Client: What surface does this minibinder cover on its target, a polyketide cyclase/dehydrase from Actinomycetes?

The target sequence is: MTRLELTVPVDAPAETTWAAVTDWARQGEWMLGTRVRVTAGDGRGVGTELSAFTGLGPIGFTDTMRVTEWDPPYRCAVQHTGRFVRGTAEFRVVPHGERSEFVWSEDIPALLGLAFAPGVRWSLRRFAEFAREYHR

The starting binder, 79 residues long, is: DENERRFQALLRRQRELVRAILEELLRTETLDPGDVEEVLQILAVALVQRGIVEGIRIDDDKIREVLRNVRRIYEEVSQ

The predicted pose of the binder on its target:
């Protein structure tokens, strides 16, 4: 296991970036092939459970997770609860006045991280655009 | 055509990475037999995403070909 960490600047204040990333139902607008839904809790706190399906045509997989830390608008941590994907993930929003940085990190086997990093980097760039245009 | 050539090049280029991932998962006993199909799907998604990011047009038949290729590599390393 290693820690894959990716950062993207966002031309929106931290509160807007947080609202954008935690709008689970709209995650598919920026994360390639992914749809997220809340499966337990209200979607806004520790104990929230999420199901993320990532699919492309006839293939796909489901990743389930539970929110373990929730510190709006700065930090959310999750525990993956699947059979194979069992590490932790985290996102952070770092305020910079009217702008912010979005930091995504994941515990993942190193070679598997190499396979996914291009897709995740591309999705984070799309997230930055989505968050910039999110209702301010 | 050029898109087909780029797609086949992607499959060739990624073969060693896919093989290395599967060998590591098997060697470290991280891959339970009941999880194999899920892992193959995960790897196939990663490769298709990579192709899309590179601008390759990937239809459902190509996606199925990616999964078959990943499965073939698994069969080779699990012997």
């Amino acid at each position: 296991m290693t820690r894959l960490e990716l950062t993207v600047p966002v031309d929106a204040p931290a509160e807007t970036t947080w609202a954008a990333v935690t709008d689970w139902a709209r995650q598919g607008e920026w994360m390639l092939g992914t749809r997220v839904r809340v499966t337990a809790g209200d979607g806004r706190g520790v104990g929230t459970e999420l199901s993320a399906f990532t699919g492309l045509g006839p293939i796909g997989f489901t990743d389930t997770m539970r929110v373990t830390e929730w510190d709006p608008p700065y930090r959310c941590a999750v525990q993956h609860t699947g059979r194979f994907v069992r590490g932790t993930a985290e996102f952070r929003v770092v305020p910079h006045g009217e702008r912010s940085e979005f930091v995504w990190s994941e515990d993942i086997p190193a070679l598997l991280g190499l396979a996914f990093a291009p897709g995740v980097r591309w999705s984070l760039r799309r997230f930055a655009e989505f968050a910039r245009e999110y209702h301010r | 055509d050029e898109n087909e050539r780029r797609f086949q090049a992607l499959l060739r280029r990624q073969r060693e990475l896919v093989r290395a991932i599967l060998e590591e998962l098997l060697r470290t006993e991280t891959l339970d037999p009941g999880d194999v199909e899920e892992v193959l799907q995960i790897l196939a998604v990663a490769l298709v995403q990579r192709g899309i990011v590179e601008g390759i047009r990937i239809d459902d038949d190509k996606i199925r070909e990616v999964l078959r290729n990943v499965r073939r590599i698994y069969e080779e390393v699990s012997q």

Consultant: It covers a largely hydrophobic patch, running from the target's L56, I59 and F61 to a helix bearing L111, A115 and F116, with R83 and F84 on a neighboring loop. The binder's second helix supplies most of the contact. Every structure and outcome here is computed, and none is measured.

Client: What does Q to L at position 49, in that second helix, do?

Consultant: Predicted binding is greatly reduced. The binder's Q49 rests against the target's L32 and hydrogen bonds to its backbone. Leucine still touches L32 and also reaches L56, but cannot make that bond, which the extra packing apparently fails to repay.

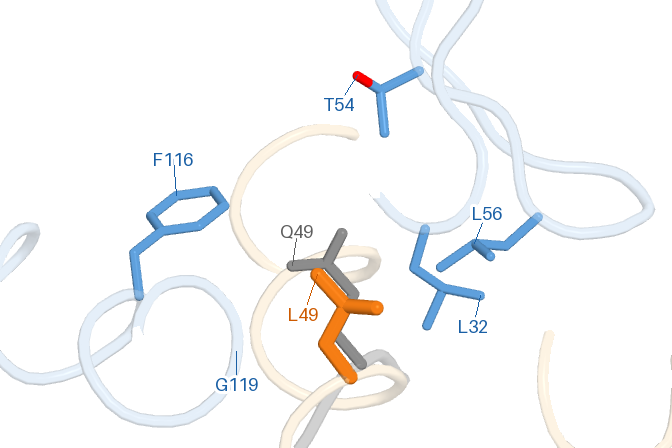
Q to L at position 49 near target L32 and L56, with the old side chain gray, the new one orange and target residues blue. Only one of the repeated predictions is pictured each time, with dashes for its possible hydrogen bonds; only those that persist from model to model count as bonds in the text.

Client: And A to I at position 44, in the same helix?

Consultant: This mutant is a poorer predicted binder. Alanine only grazes the target's I59, whereas isoleucine packs against it. However, the binder's D60 and R64 lose the target's P58, suggesting that the added bulk displaces the third helix.

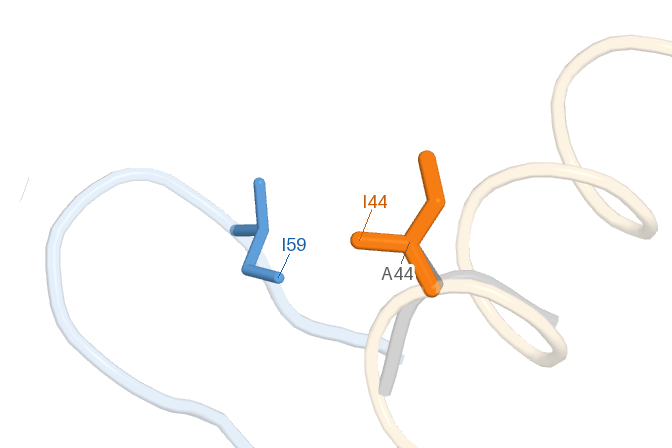
A to I at position 44, beside target I59.

Client: What about D to S at position 1, the binder's N-terminus?

Consultant: Predicted binding is improved, and this becomes the parent sequence, on which further swaps are made. Neither residue has a stable contact with the target. Elsewhere, the binder's E29 gains a salt bridge to the target's R83, and the T30 backbone gains a hydrogen bond to it. These may account for the benefit, though how the swap produces them is unclear.

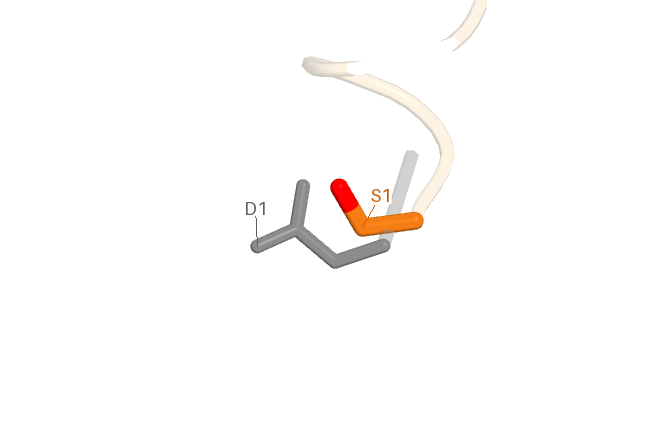
D to S at position 1, with no target residue close enough to draw.

Client: How does L to D at position 43, in the second helix, fare?

Consultant: It is expected to hurt. Both residues merely brush the target's L112, but the binder's E29 and T30 let go of R83, and its E38 leaves F84. A charge in place of leucine may disturb the binder's own packing.

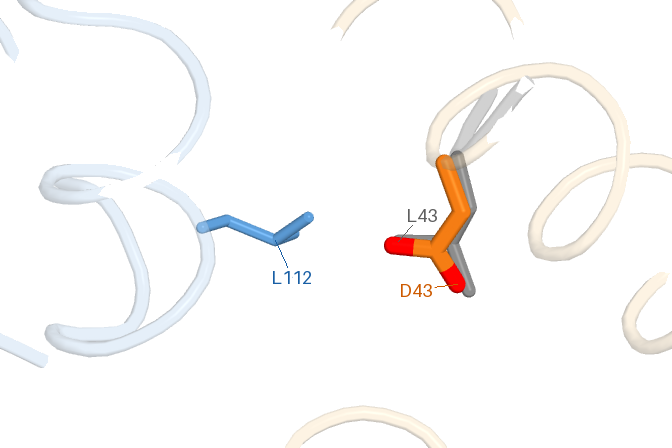
L to D at position 43, beside target L112.

Client: What happens with A to L at position 44?

Consultant: The modelled interface deteriorates. Leucine packs against the target's I59, and the binder's V45 gains T54, but binder residues Q41 and V45 lose their packing with I59, and D60 loses P58. As with isoleucine, a larger residue seems to gain its contact at its neighbors' expense.

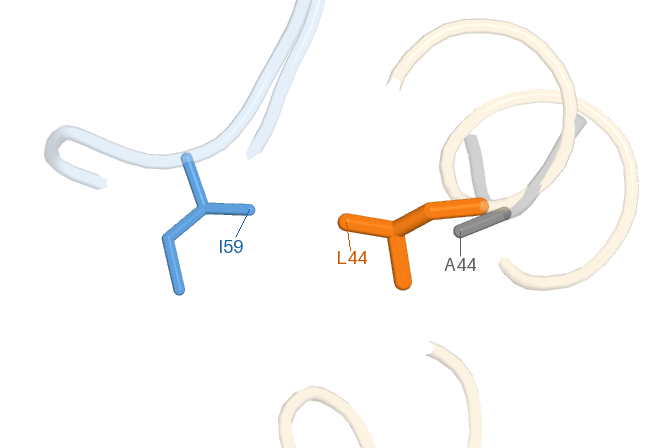
A to L at position 44, beside target I59.

Client: And next door, V to M at position 45?

Consultant: That swap is predicted to weaken binding sharply. Valine sits against the target's I59, G60 and F61. Methionine gives up G60 and spreads to T54, G55 and L56, while the binder's L17 loses L114 and its E29 and T30 lose R83. The longer side chain probably shifts how the whole binder sits.

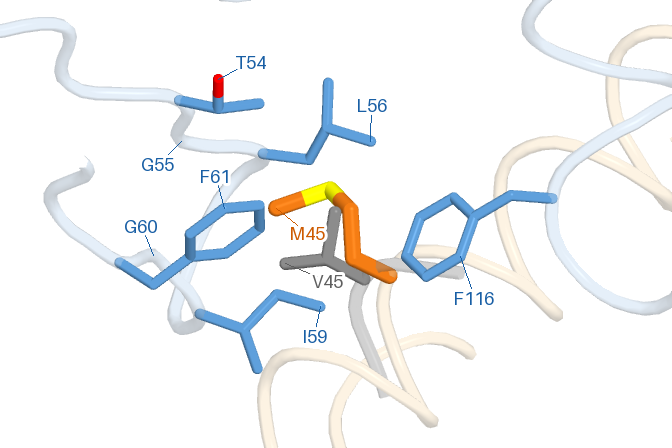
V to M at position 45, among target T54, G55, L56, I59, G60 and F61.

Client: In the first helix, what comes of L to Y at position 17?

Consultant: The mutant is a much poorer predicted binder. Tyrosine keeps leucine's contacts with the target's L111, L114 and A115, and adds hydrogen bonds to the backbones of L111 and A115. The binder's E29 loses its salt bridge, but the contacts do not readily explain so large a drop.

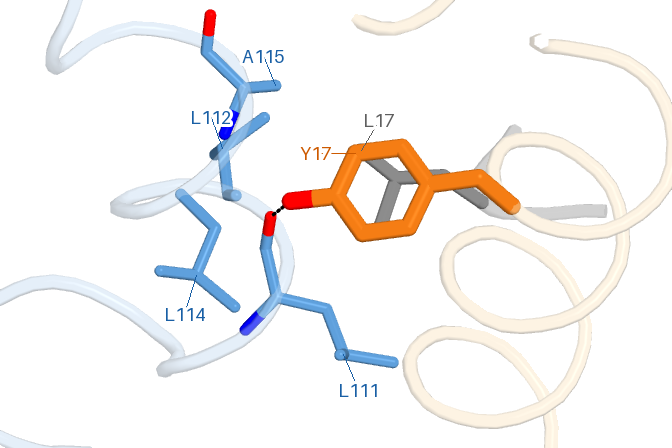
L to Y at position 17, near target L111, L114 and A115.

Client: What about Q to I at position 49?

Consultant: Predicted binding is reduced. Isoleucine lies against the target's L56 and loses both the packing and the hydrogen bond with L32. The binder's R50 gains contact with A115, while its L17 leaves L111 and its E29 and T30 leave R83. Both hydrophobic replacements suggest that glutamine's amide matters here.

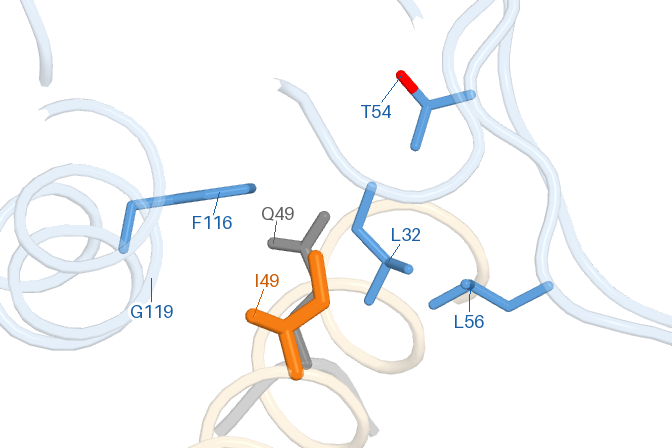
Q to I at position 49, near target L32, T54 and L56.

Client: How does L to I at position 25, in the first helix, turn out?

Consultant: The modelled interface improves, and I25 joins S1 in the parent sequence. Both isomers lie against the target's F84, so the contacts leave the gain unexplained. Isoleucine's branching may simply fit better beside the ring.

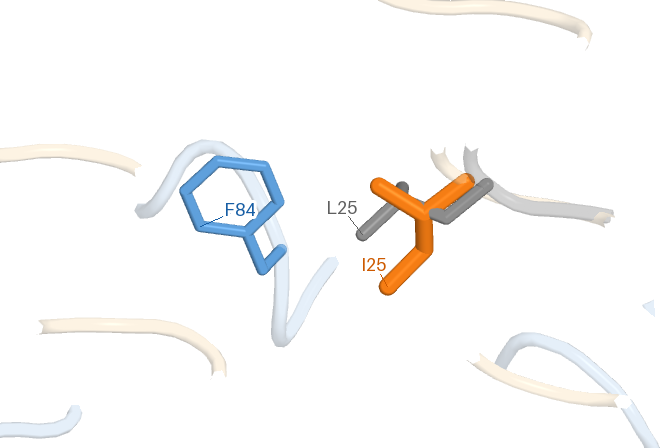
L to I at position 25, beside target F84.

Client: And R to T at position 50, in the second helix?

Consultant: It is predicted to strengthen binding, and is carried forward too. Threonine keeps arginine's contact with the target's P118, and the binder's V53 now reaches that proline as well. A short, uncharged side chain may let this end of the helix settle closer.

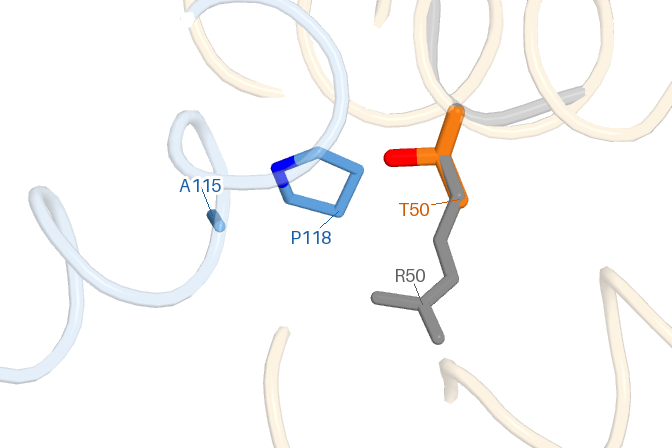
R to T at position 50, near target A115 and P118.

Client: What does L to K at position 31 do, in the loop after the first helix?

Consultant: It is expected to hurt. Leucine covers the target's F84, whereas lysine finds no lasting contact. The binder's I25 also loses F84, and its E29 and T30 lose R83, so leucine probably anchors the loop on the aromatic ring.

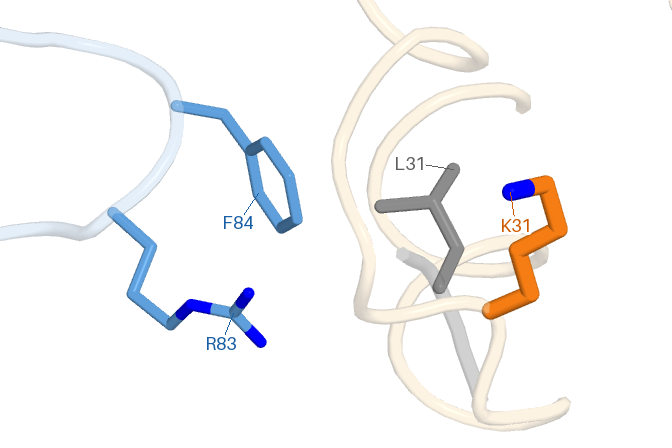
L to K at position 31, near target R83 and F84.

Client: What about I to S at position 42, in the second helix?

Consultant: The modelled interface deteriorates severely. Isoleucine spans the target's F61, V85 and F116, and small, polar serine retains only F61. Contacts shift elsewhere too, with the binder's loop again releasing R83. The likeliest cause is a hydrophobic hollow left underfilled.

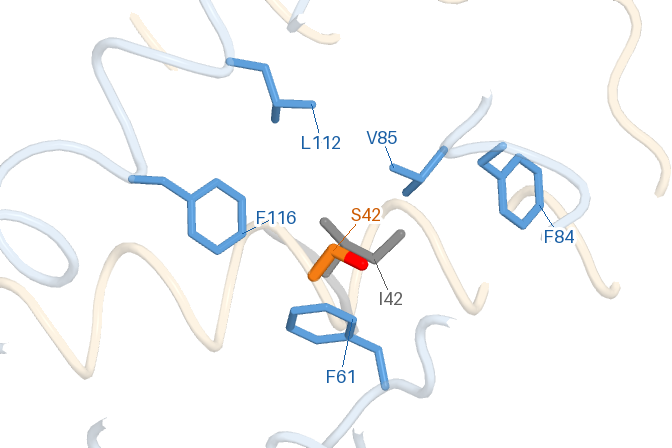
I to S at position 42, among target F61, V85 and F116.

Client: And E to D at position 29, in the loop?

Consultant: Predicted binding is essentially unchanged, and the parent sequence keeps E29. Aspartate also forms the salt bridge with the target's R83, so either length of acidic side chain appears to serve.

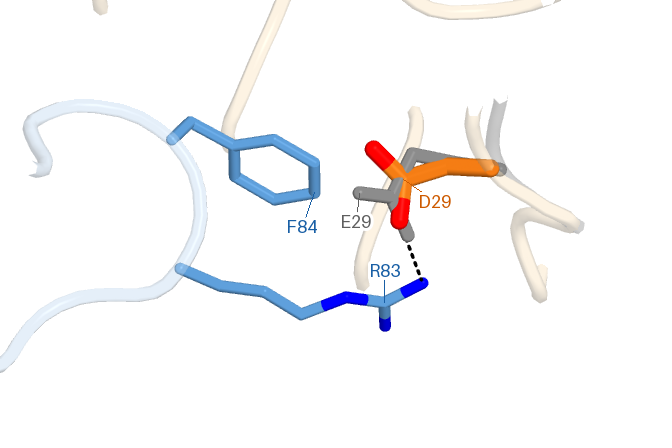
E to D at position 29, near target R83 and F84.

Client: How does A to E at position 46, in the second helix, fare?

Consultant: This mutant is a poorer predicted binder. Glutamate touches the target's A115 and F116 just as alanine does, and the binder's I52 gains L32. With no contact lost, the cost plausibly comes from pressing a charge against a nonpolar surface.

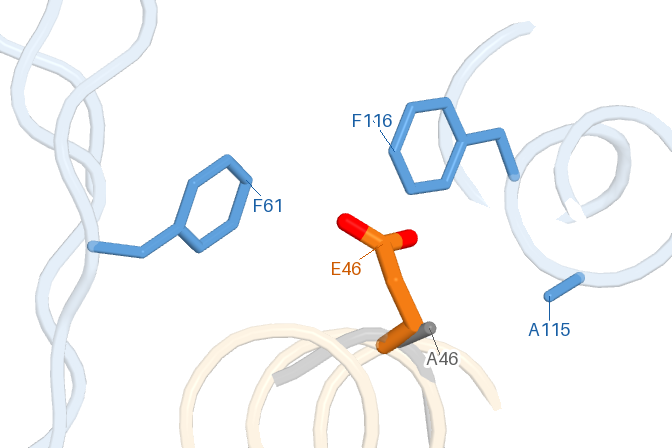
A to E at position 46, near target F61, A115 and F116.

Client: What about Q to H at position 41, in the same helix?

Consultant: The modelled interface holds about level, so Q41 stays. Like glutamine, histidine lies against the target's I59 and hydrogen bonds to the G60 backbone, which probably explains the tolerance. The binder's L67 picks up I59, while its V45 loses G60.

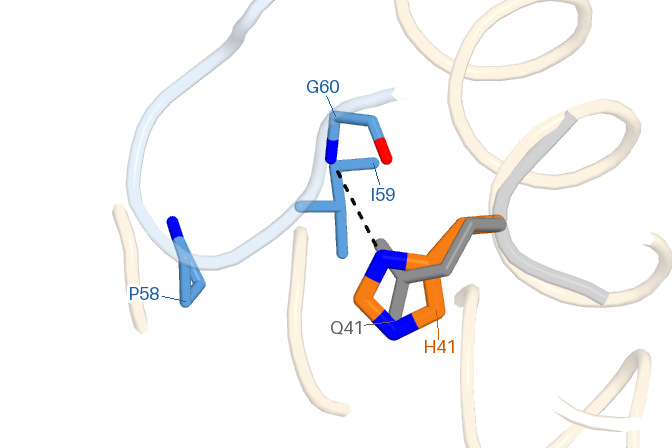
Q to H at position 41, near target P58, I59 and G60.

Client: And I to Y at position 21, in the first helix?

Consultant: It is expected neither to help nor to hurt, and is not kept. Tyrosine adds the target's L112 to isoleucine's contact with L111, but the binder's I42 loses V85. The two changes may cancel.

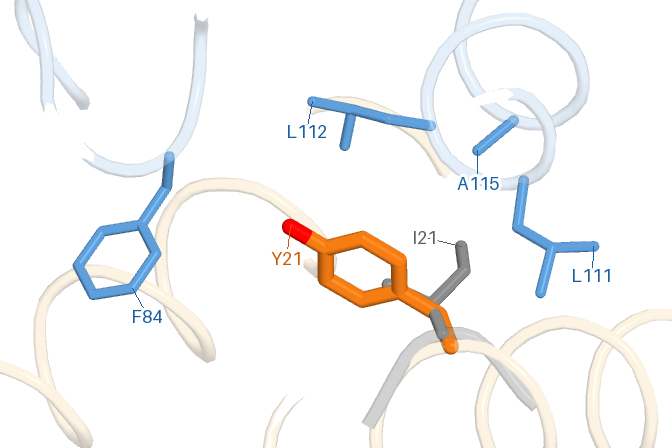
I to Y at position 21, near target L111 and L112.

Client: What happens with D to R at position 60, in the third helix?

Consultant: Predicted binding is about the same, and the parent sequence keeps D60. Both residues rest on the target's P58 without forming a salt bridge to the target, so charge seems to matter little here.

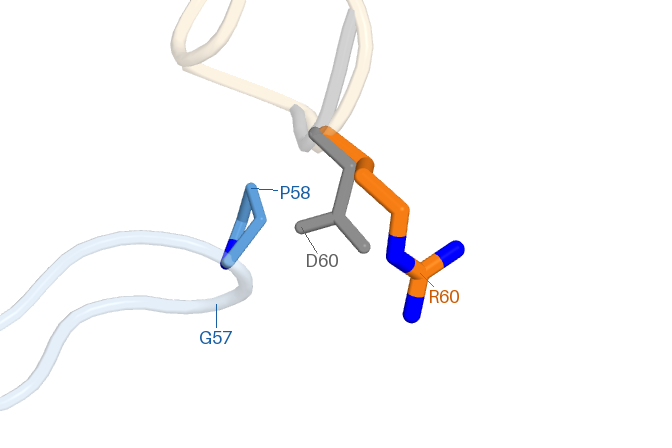
D to R at position 60, near target G57 and P58.

Client: Which design comes out best overall?

Consultant: The one combining D to S at position 1, L to I at position 25 and R to T at position 50. It is a far better predicted binder than the start, and its interface is modelled with confidence.

Its sequence is: SENERRFQALLRRQRELVRAILEEILRTETLDPGDVEEVLQILAVALVQTGIVEGIRIDDDKIREVLRNVRRIYEEVSQ

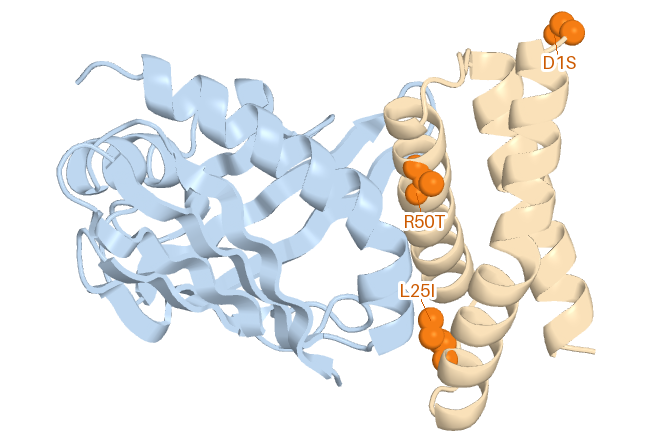
The whole final complex, with the target pale blue, the binder pale orange and the side chains that differ from the start as orange spheres.

Client: So what does this target want from a binder?

Consultant: The predictions favor a closely fitted hydrophobic face on the binder's second helix: isoleucine at 42 against the target's F61, V85 and F116, compact valine at 45, and alanine at 44 and 46. On either side, they favor hydrogen bonds to the target's backbone, from glutamine at 49 and glutamine or histidine at 41. Threonine is preferred to arginine at 50, and leucine to tyrosine at 17. Around the target's F84 they favor the binder's I25 and L31, with an acidic residue at 29 facing R83, and away from the interface they prefer serine to aspartate at 1.

They disfavor extra bulk at 44 and 45, a small polar residue at 42, leucine or isoleucine at 49, lysine at 31, and acidic residues at 43 and 46. A side chain that touches more of the target can still reduce predicted binding, so judge each swap by what the rest of the interface keeps.